# Mutating an antibody Fv against a Pedobacter cold shock protein

The starting design was an antibody Fv modelled on a CspA-family cold shock protein from Pedobacter. All structures and binding changes described here are computed predictions, not experimental observations.

Target: MRTTGKVKWFNSAKGFGFITPEDGGKDIFVHFSAIAGDSFRELNEGDSVEFELNEGKKGPEASNVTVL

Starting heavy chain (HC) and light chain (LC) variable domains: VH: QVQLQESGPGLVKPSETLSLTCTVSGGGYDIDFLNLGWIRQPPGKGLEWIGSITGGRTTLYNPSLKSRVTISVDTSKNQFSLKMNSMTAADTAVYYCARIRVRFRRRRRRYTEAWFDYWGQGTLVTVSS VL: QSALTQPPSVSGAPGQRVAISCTGSSANIDDGNVIHWYQQLPRTAPKLLIYGANKRPSGVPDRFSGSQSGTSASLVITGLQPEDEADYFCQSYLSGSSRFVFGTGTKVTVL

Co-folded model of the target and the binder:
């Protein structure tokens, strides 16, 4: 299931951050390794993203994250 | 604040291989999550991008140099390295490592903005007998 | 060739306005090639001055501004100061070919 949201923040030093979902649910964890991309992997605060929502061990987690 | 420090020999003989290392420190940064590049500047001349590595270990090279260049990362030492074969006098330059920032955009189509937001101080490499 | 062309030099007296152009070759630049700018003071490394065509990183004075229309970009320095005497380079990332391209460089002289 693909959904959308905006990057709330991303800590490039630690390689993770959170996405605020468009539907207003809880913030969704995103790890650097989940970022889909051409040559570079980075998320910036305020980026609009599309992703697959999964249930991780510590709560909702994003995978296959694409910047729109 | 991330810190980037270039190190390596200041003098290389013609036809030999240059090896440079950029050590990443400060700010708790893990090199696995950084986008980094090598840029050079011959004395009194402009800037030339050599190549880069993304946090996913994907390398990109300037096509004009690609046959002679290898870029790698050693995660255990937090080091970003450049190897350049077959050095000539034309390769005399100040060599910089720099952090790359990116922003993904969509206008008429998707594209990437990428720029160098922090630079090391550079190291001069002279190619001479 | 994918080159960004800048004037070799510009000059101005203290307090004046100078502008530096950055123009891509027509075959290799489009609306997606956003221009970034670097200042290189004598004997130092380049420093990011403007990114995303018109954004200033923290610590860059507001007398530096950038703009871009199509394949042409401009860096403007108002209230020119003696410490602004430096080389200035524009840069783009060609997303279609995954290459970084720097401009030819412009020397700013403060009279």
């Amino acid at each position: 299931m693909r959904t959308t949201g905006k990057v709330k923040w991303f800590n490039s030093a630690k390689g993770f951050g959170f996405i605020t979902p468009e539907d207003g649910g809880k913030d969704i964890f995103v790890h650097f390794s989940a970022i889909a991309g051409d040559s570079f992997r980075e998320l910036n605060e305020g980026d609009s993203v599309e992703f697959e929502l999964n249930e991780g061990k510590k709560g909702p987690e994003a995978s296959n994250v694409t910047v729109l | 604040q991330v810190q980037l420090q270039e190190s390596g020999p200041g003098l290389v003989k013609p036809s030999e291989t240059l090896s440079l290392t950029c050590t990443v420190s400060g700010g708790g940064y893990d090199i696995d999550f950084l986008n980094l590049g090598w840029i050079r500047q011959p004395p009194g001349k402009g800037l030339e991008w050599i190549g880069s590595i993304t946090g996913g270990r994907t390398t990109l090279y300037n096509p004009s140099l690609k046959s002679r260049v290898t870029i790698s990362v050693d995660t255990s030492k937090n080091q970003f390295s450049l190897k350049m074969n077959s050095m000539t006098a034309a390769d005399t330059a100040v060599y910089y490592c720099a952090r790359i920032r990116v922003r993904f955009r969509r206008r008429r189509r998707r594209y990437t903005e990428a720029w160098f937001d922090y630079w090391g101080q550079g190291t001069l490499v002279t190619v001479s007998s | 060739q994918s080159a960004l062309t800048q004037p070799p030099s510009v000059s101005g007296a203290p307090g004046q306005r100078v502008a530096i152009s950055c123009t891509g070759s027509s075959a290799n630049i489009d609306d997606g090639n956003v221009i970034h700018w670097y200042q290189q003071l004598p004997r130092t490394a380049p420093k990011l001055l403007i990114y995303g065509a018109n954004k200033r990183p923290s610590g860059v004075p507001d007398r530096f501004s950038g703009s871009q229309s199509g394949t042409s970009a401009s860096l403007v320095i108002t209230g020119l100061q003696p410490e602004d005497e430096a080389d200035y380079f524009c840069q783009s990332y060609l997303s279609g070919s995954s290459r970084f391209v720097f401009g030819t460089g412009t020397k700013v002289t403060v009279l």

Numbering runs sequentially along each chain, and residues without an HC or LC label belong to the target.

The heavy chain made most of the contacts. CDR-H1 lay against target Ala13, Lys14, Gly15 and Phe32, CDR-H2 met Ser39, and CDR-H3 reached Glu42, Asn44 and Val67. All three loops, together with CDR-L3, gathered around target Phe40. Each round mutated the best design so far, called the working design, and was judged against it.

## Round 1: HC Y29G/R101Y

HC Tyr29 rested on target Ala13, while HC Arg101 formed a salt bridge with Glu42 and a hydrogen bond with Asn44. The Y29G/R101Y variant was predicted to bind less strongly and was set aside. It could not be placed reliably on the target. Losing either the aromatic ring or the charge pair might have been responsible.

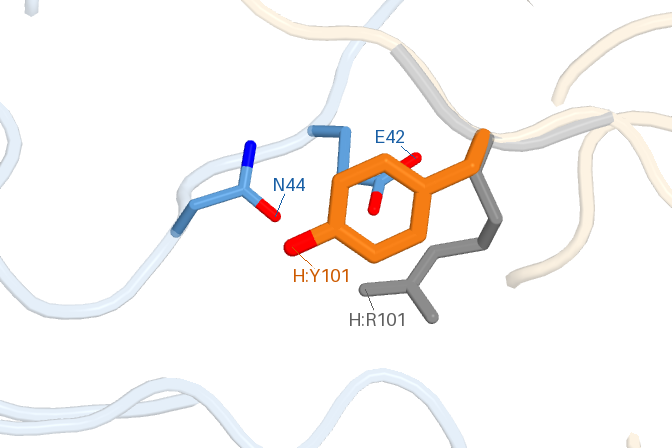
HC R101Y laid onto the earlier pose near target Glu42 and Asn44, with the old side chain gray, the new one orange and target residues blue. Here and below, any dashes link polar atoms that lie close in one sampled model; the text counts only contacts that most of the models share.

## Round 2: HC F33R

HC Phe33 lay against target Lys14, Gly15 and Phe32. Per the model, F33R probably lowered affinity, so the starting design stayed. No dependable pose emerged. A long, positively charged side chain may have been a poor match beside a lysine and an aromatic ring.

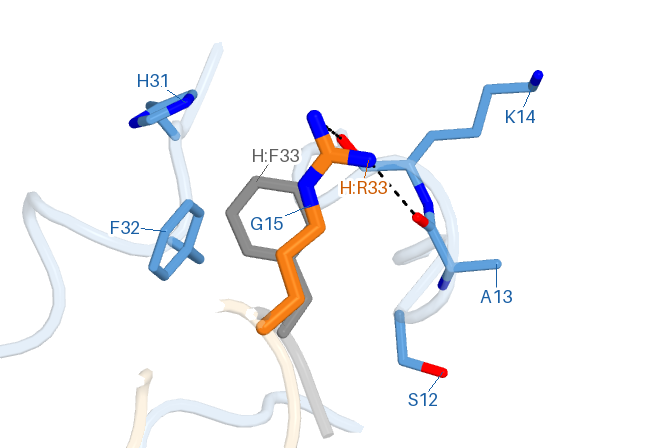
HC F33R beside target Ser12 to Gly15, His31 and Phe32.

## Round 3: HC F33S/F104R and LC R99L

HC Phe33 covered the same patch as before, HC Phe104 touched target Val67, and LC Arg99 had no lasting target contact. With all three mutations made, the antibody was predicted to bind better, and this became the working design.

HC Ser33 kept the Phe32 contact and hydrogen-bonded to the backbone of Ser12 and Ala13. HC Arg104 still reached Val67, adding a salt bridge to Asp38 and a hydrogen bond to the Glu42 backbone. LC Leu99 made no steady contact. Elsewhere, HC Asp32 met Phe32, HC Arg110 met Leu68, and HC Thr112 joined Phe40 as HC Leu60 and LC Phe100 drew back from it. The new polar bonds plausibly helped, though no single mutation could be credited.

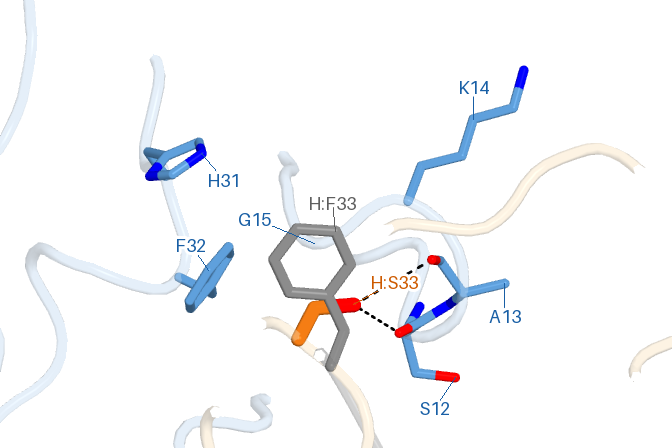
HC F33S beside target Ser12 to Gly15, His31 and Phe32.

## Round 4: HC N35Q/G55K and LC F100Y

HC Asn35 sat against target Phe40, LC Phe100 grazed that ring, and HC Gly55 brushed Ser39 and Arg41. In this variant, predicted recognition of the target was far poorer, and it was dropped. Its pose was uncertain. All three side chains grew, possibly crowding the target loop, and the lysine may also have been repelled by Arg41.

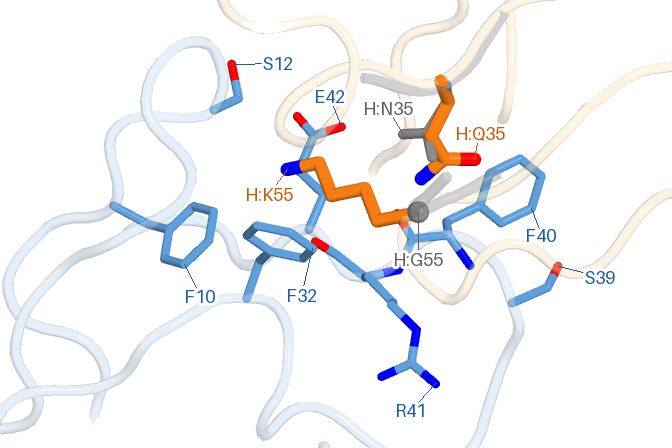
HC G55K and N35Q laid onto the earlier pose, with target Phe32 and Ser39 to Glu42 among the residues drawn.

## Round 5: HC G55L

HC Gly55, in light contact with target Ser39 and Arg41, was now changed alone. The G55L variant was predicted to bind much less strongly and was not kept. The model found no convincing placement. Since leucine is uncharged, the result suggested a lack of room, or a backbone turn that needed glycine.

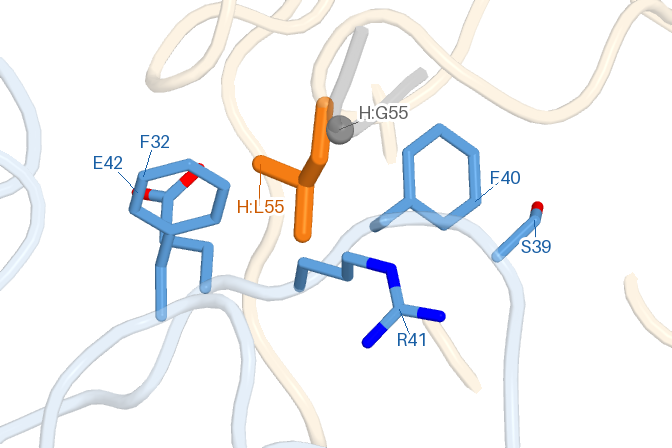
HC G55L laid onto the earlier pose near target Phe32 and Ser39 to Glu42.

## Round 6: HC S33N/G55M/R110K

HC Ser33 bonded to the backbone of target Ser12 and Ala13, HC Gly55 skirted Ser39 and Arg41, and HC Arg110 lay against Leu68 and bonded to its backbone. Per the model, S33N/G55M/R110K probably lowered affinity sharply, and it was discarded. No trustworthy complex resulted. Replacing the glycine could have sufficed, leaving the other two mutations hard to judge.

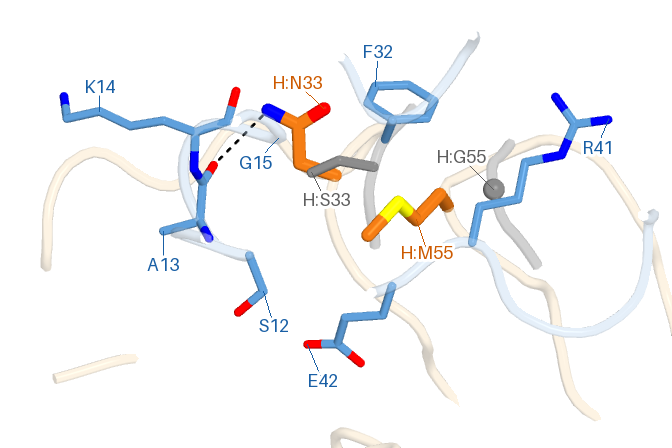
HC S33N and G55M near target Ser12 to Gly15, Phe32, Arg41 and Glu42.

## Round 7: HC T58L and LC Y93T

HC Thr58 touched target Ser39, and LC Tyr93 leaned on Phe40. With both mutated, the antibody was expected to bind far worse, so the working design stood. The binding mode was unresolved. Leucine may have been too bulky beside Ser39, or threonine too short to replace an aromatic partner of Phe40.

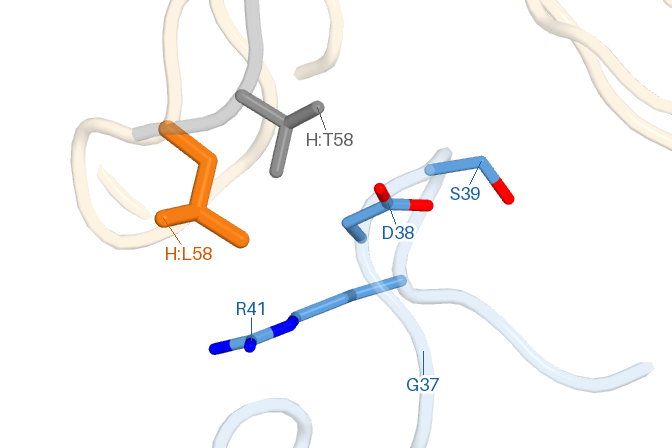
HC T58L near target Gly37, Asp38, Ser39 and Arg41.

## Round 8: HC G55W/R104K

HC Gly55 lay at the edge of target Ser39 and Arg41, while HC Arg104 linked Asp38, the Glu42 backbone and Val67. In the G55W/R104K variant, computed recognition was much poorer, and neither mutation was retained. The pose was unreliable. Tryptophan in place of glycine was the obvious suspect, although lysine also offers fewer hydrogen-bond donors than arginine.

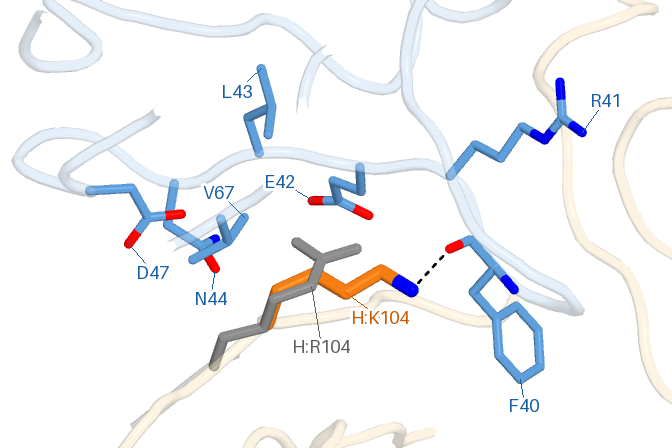
HC R104K near target Phe40 to Asn44, Asp47 and Val67.

## Round 9: HC L34Y/I100Q/R101L

HC Leu34 grazed target Ser12 and Ala13, HC Ile100 rested on Phe40, and HC Arg101 paired with Glu42. The L34Y/I100Q/R101L variant was predicted to bind far less strongly and was rejected. It yielded no credible pose. It put a polar group beside an aromatic ring and a hydrophobic one beside a carboxylate, and either mismatch could have hurt.

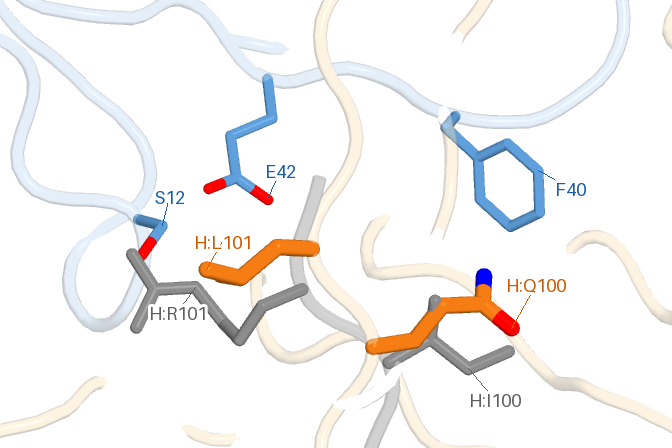
HC R101L and I100Q near target Ser12, Phe40 and Glu42.

## Round 10: HC S33D/A114G

HC Ser33 touched target Phe32 and bonded to the Ser12 and Ala13 backbone, while HC Ala114 only just reached Phe40. Per the model, S33D/A114G probably reduced affinity greatly, so it went no further. Its placement was doubtful. Aspartate lacks serine's hydroxyl donor and is costly to bury, and the added glycine might have loosened CDR-H3.

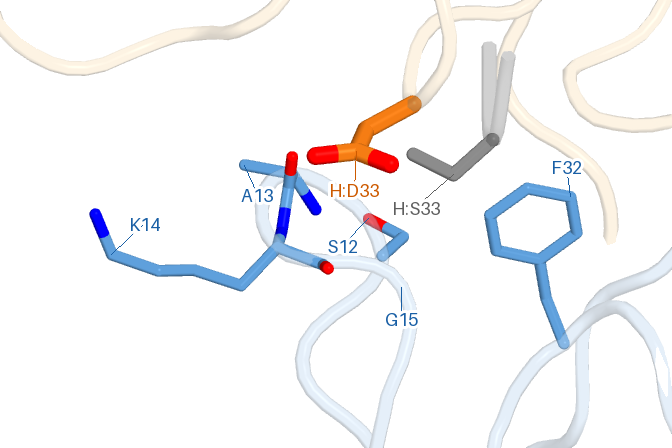
HC S33D beside target Ser12 to Gly15 and Phe32.

## Round 11: HC D32E

HC Asp32 lay against target Phe32. With D32E made, the antibody was predicted to bind better, and the mutation entered the working design. HC Glu32 touched the same ring, while HC Arg110 lost its close fit against Leu68. Glutamate carries the same charge on a longer arm, but the contacts did not explain the gain.

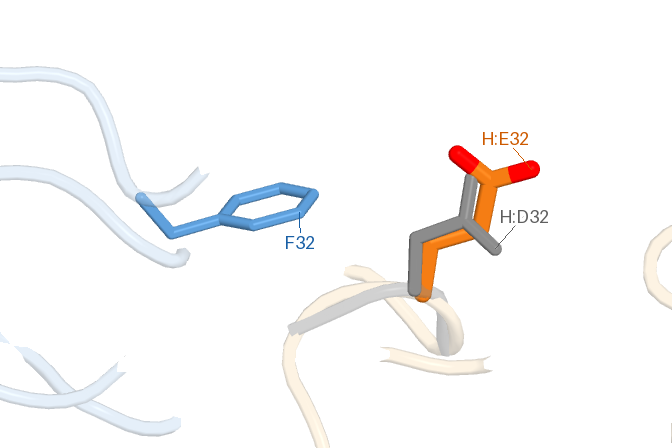
HC D32E next to target Phe32.

## Round 12: HC E32K/R101G/R104L

HC Glu32 touched target Phe32, and HC Arg101 and HC Arg104 formed salt bridges with Glu42 and Asp38, respectively. In the E32K/R101G/R104L variant, modelled recognition was far poorer, and the working design was unchanged. No clear pose was obtained. Removing the partners of both acidic residues was a likely cause, though the charge reversal at HC position 32 may have contributed.

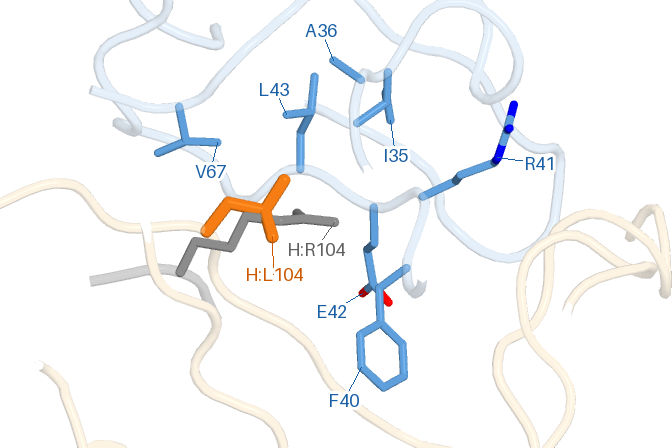
HC R104L near target Ile35, Ala36, Phe40 to Leu43 and Val67.

## Round 13: HC G55Y/R103Y/R106S

All three original residues made only glancing contacts: HC Gly55 with target Ser39 and Arg41, HC Arg103 with Asn44, and HC Arg106 with Leu68. The G55Y/R103Y/R106S variant was expected to bind much less strongly and was abandoned. It could not be positioned with confidence. This fitted the earlier glycine replacements and so revealed little about the two arginines.

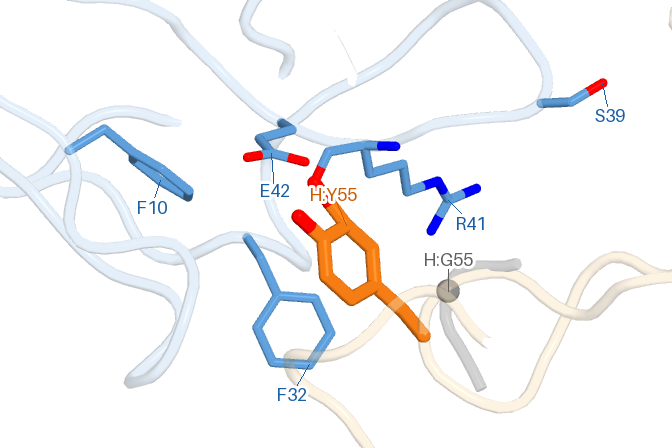
HC G55Y near target Phe10, Phe32, Ser39, Arg41 and Glu42.

## Round 14: HC Y29W/E32D/T54N

HC Tyr29 touched target Ala13, HC Glu32 touched Phe32, and HC Thr54 hydrogen-bonded to Ser39 while lying against it and Phe40. Per the model, Y29W/E32D/T54N probably lowered affinity, and it was not adopted. Each new residue kept the same neighbours, with HC Asn54 bonding to the Ser39 backbone. Such similar contacts explained little, but undoing the favourable mutation of round 11 may have accounted for the loss.

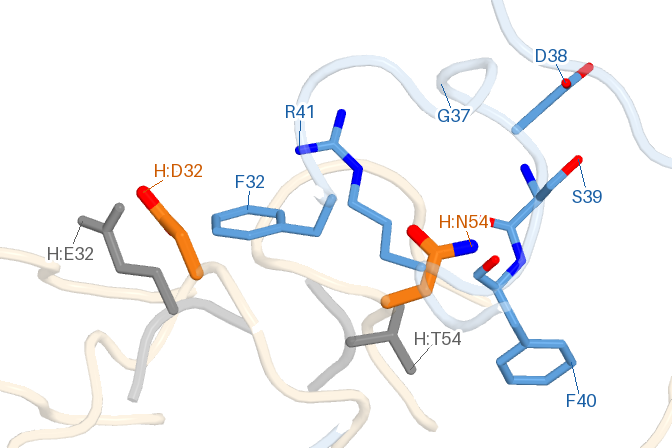
HC T54N and E32D near target Phe32 and Gly37 to Arg41.

## Round 15: HC L34W/F116Y

HC Leu34 made slight contact with target Ser12 and Ala13, and HC Phe116 had no persistent contact. With L34W/F116Y made, the antibody was expected to bind better, and both mutations were carried forward.

HC Trp34 settled against Ala13 and hydrogen-bonded to its backbone, while HC Tyr116 still had no steady partner. HC Glu32 gained a salt bridge to Arg41, the HC Gly55 backbone bonded to that same arginine, and HC Asp30 traded Lys14 for Phe32. HC Ser33 lost its bonds to Ser12 and Ala13. An indole offers both a broad surface and a hydrogen-bond donor, which may have suited this loop, but the tryptophan was never tested alone.

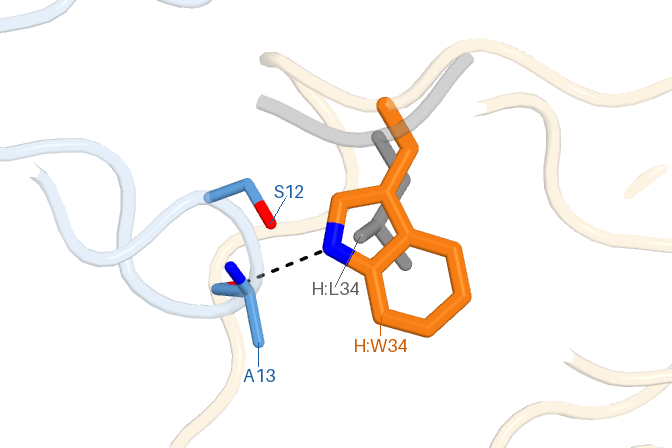
HC L34W beside target Ser12 and Ala13.

## Round 16: HC S33R

HC Ser33 now touched only target Phe32. In the S33R variant, predicted recognition was far poorer, so serine stayed. The model gave no dependable pose. As in round 2, arginine's length and charge seemed unsuited to this site. Size alone was an unlikely explanation, since phenylalanine had been accommodated in the starting design.

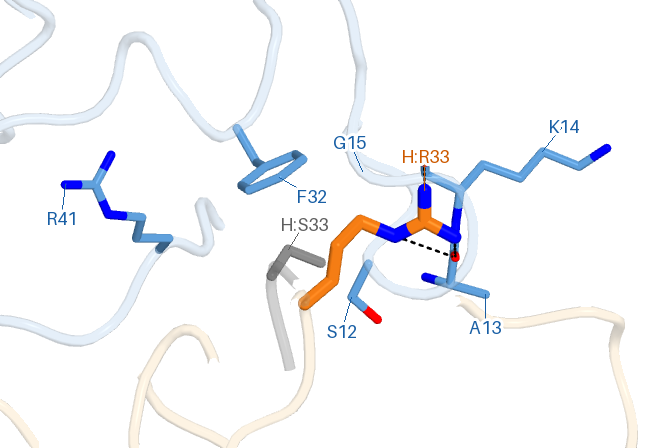
HC S33R near target Ser12 to Gly15, Phe32 and Arg41.

## Round 17: HC G28M/R101Y

HC Gly28 brushed target Lys14, while HC Arg101 hydrogen-bonded to Ser12 and formed a salt bridge with Glu42. The G28M/R101Y variant was predicted to bind far less strongly and was set aside. HC Met28 still only grazed Lys14, and HC Tyr101 exchanged arginine's contacts for a hydrogen bond to Asn44. The links from HC Glu32 to Arg41 and from HC Arg99 to Ser12 also vanished. Losing the charge opposite Glu42 was the likelier cause, though it was not isolated.

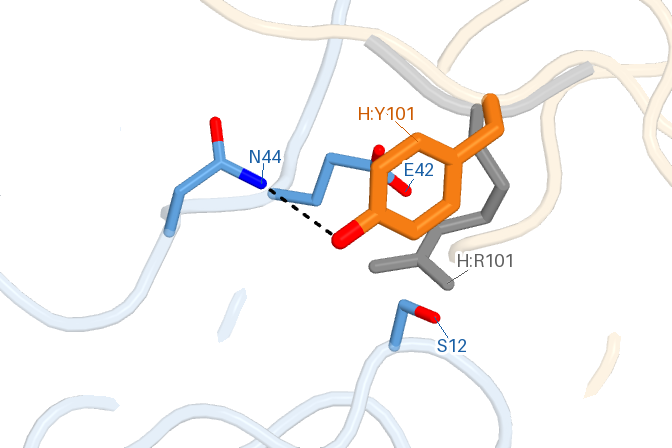
HC R101Y among target Ser12, Glu42 and Asn44.

## Round 18: HC R101K

HC Arg101, the partner of target Ser12 and Glu42, was changed alone. Per the model, R101K probably left affinity about the same, and the working design kept arginine. HC Lys101 preserved both the Ser12 hydrogen bond and the Glu42 salt bridge, although HC Arg99 lost its bond to Ser12 and HC Arg103 slipped off Asn44. A long, positive side chain appeared to be enough here.

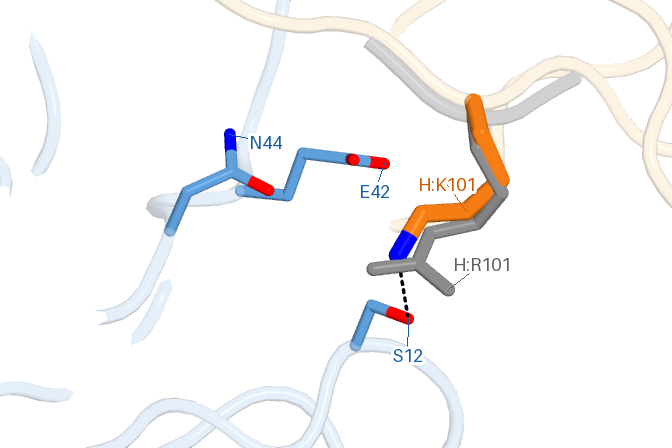
HC R101K among target Ser12, Glu42 and Asn44.

## The final design

The best design came from round 15 and carried HC D32E/F33S/L34W/F104R/F116Y and LC R99L. It was predicted to bind far better than the starting design, with a confidently modelled interface.

Final sequences: VH: QVQLQESGPGLVKPSETLSLTCTVSGGGYDIESWNLGWIRQPPGKGLEWIGSITGGRTTLYNPSLKSRVTISVDTSKNQFSLKMNSMTAADTAVYYCARIRVRRRRRRRRYTEAWYDYWGQGTLVTVSS VL: QSALTQPPSVSGAPGQRVAISCTGSSANIDDGNVIHWYQQLPRTAPKLLIYGANKRPSGVPDRFSGSQSGTSASLVITGLQPEDEADYFCQSYLSGSSLFVFGTGTKVTVL

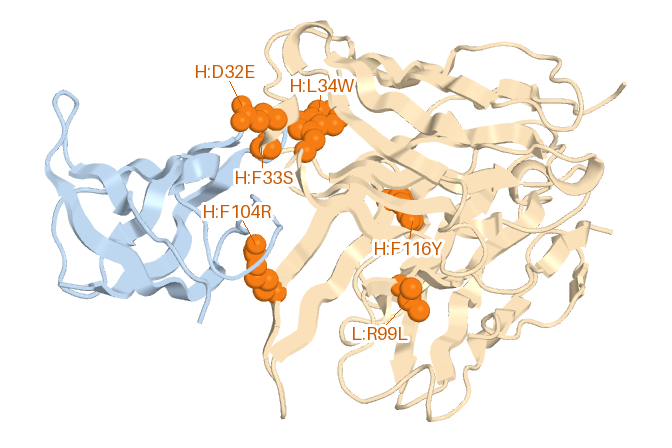
The whole final complex, with the target pale blue, the binder pale orange and side chains that differ from the start as orange spheres.

## What this target wants from a binder

The predictions favoured positive side chains opposite the target's acidic residues. HC position 101 accepted arginine or lysine against Glu42, whereas every variant with an uncharged residue there fared worse, always alongside other mutations. HC Arg104 paired with Asp38, bonded to the backbone of Phe40 and Glu42, and reached Val67. Nearby, the HC Val102 backbone bonded to Glu42 and Asn44.

In CDR-H1, the predictions preferred glutamate to aspartate at HC position 32, within reach of Phe32 and Arg41. The best design combined it with a small serine at HC position 33 and a tryptophan at HC position 34 against Ala13. Target Phe40 was enclosed by modestly sized, uncharged side chains: HC Asn35, HC Thr54, HC Val102 and HC Thr112.

The clearest things to avoid were arginine at HC position 33 and bulk at HC position 55. Every variant replacing HC Gly55 was predicted to bind far worse, even though that residue hardly touched the target at the time. A sparse contact did not mean there was space to fill.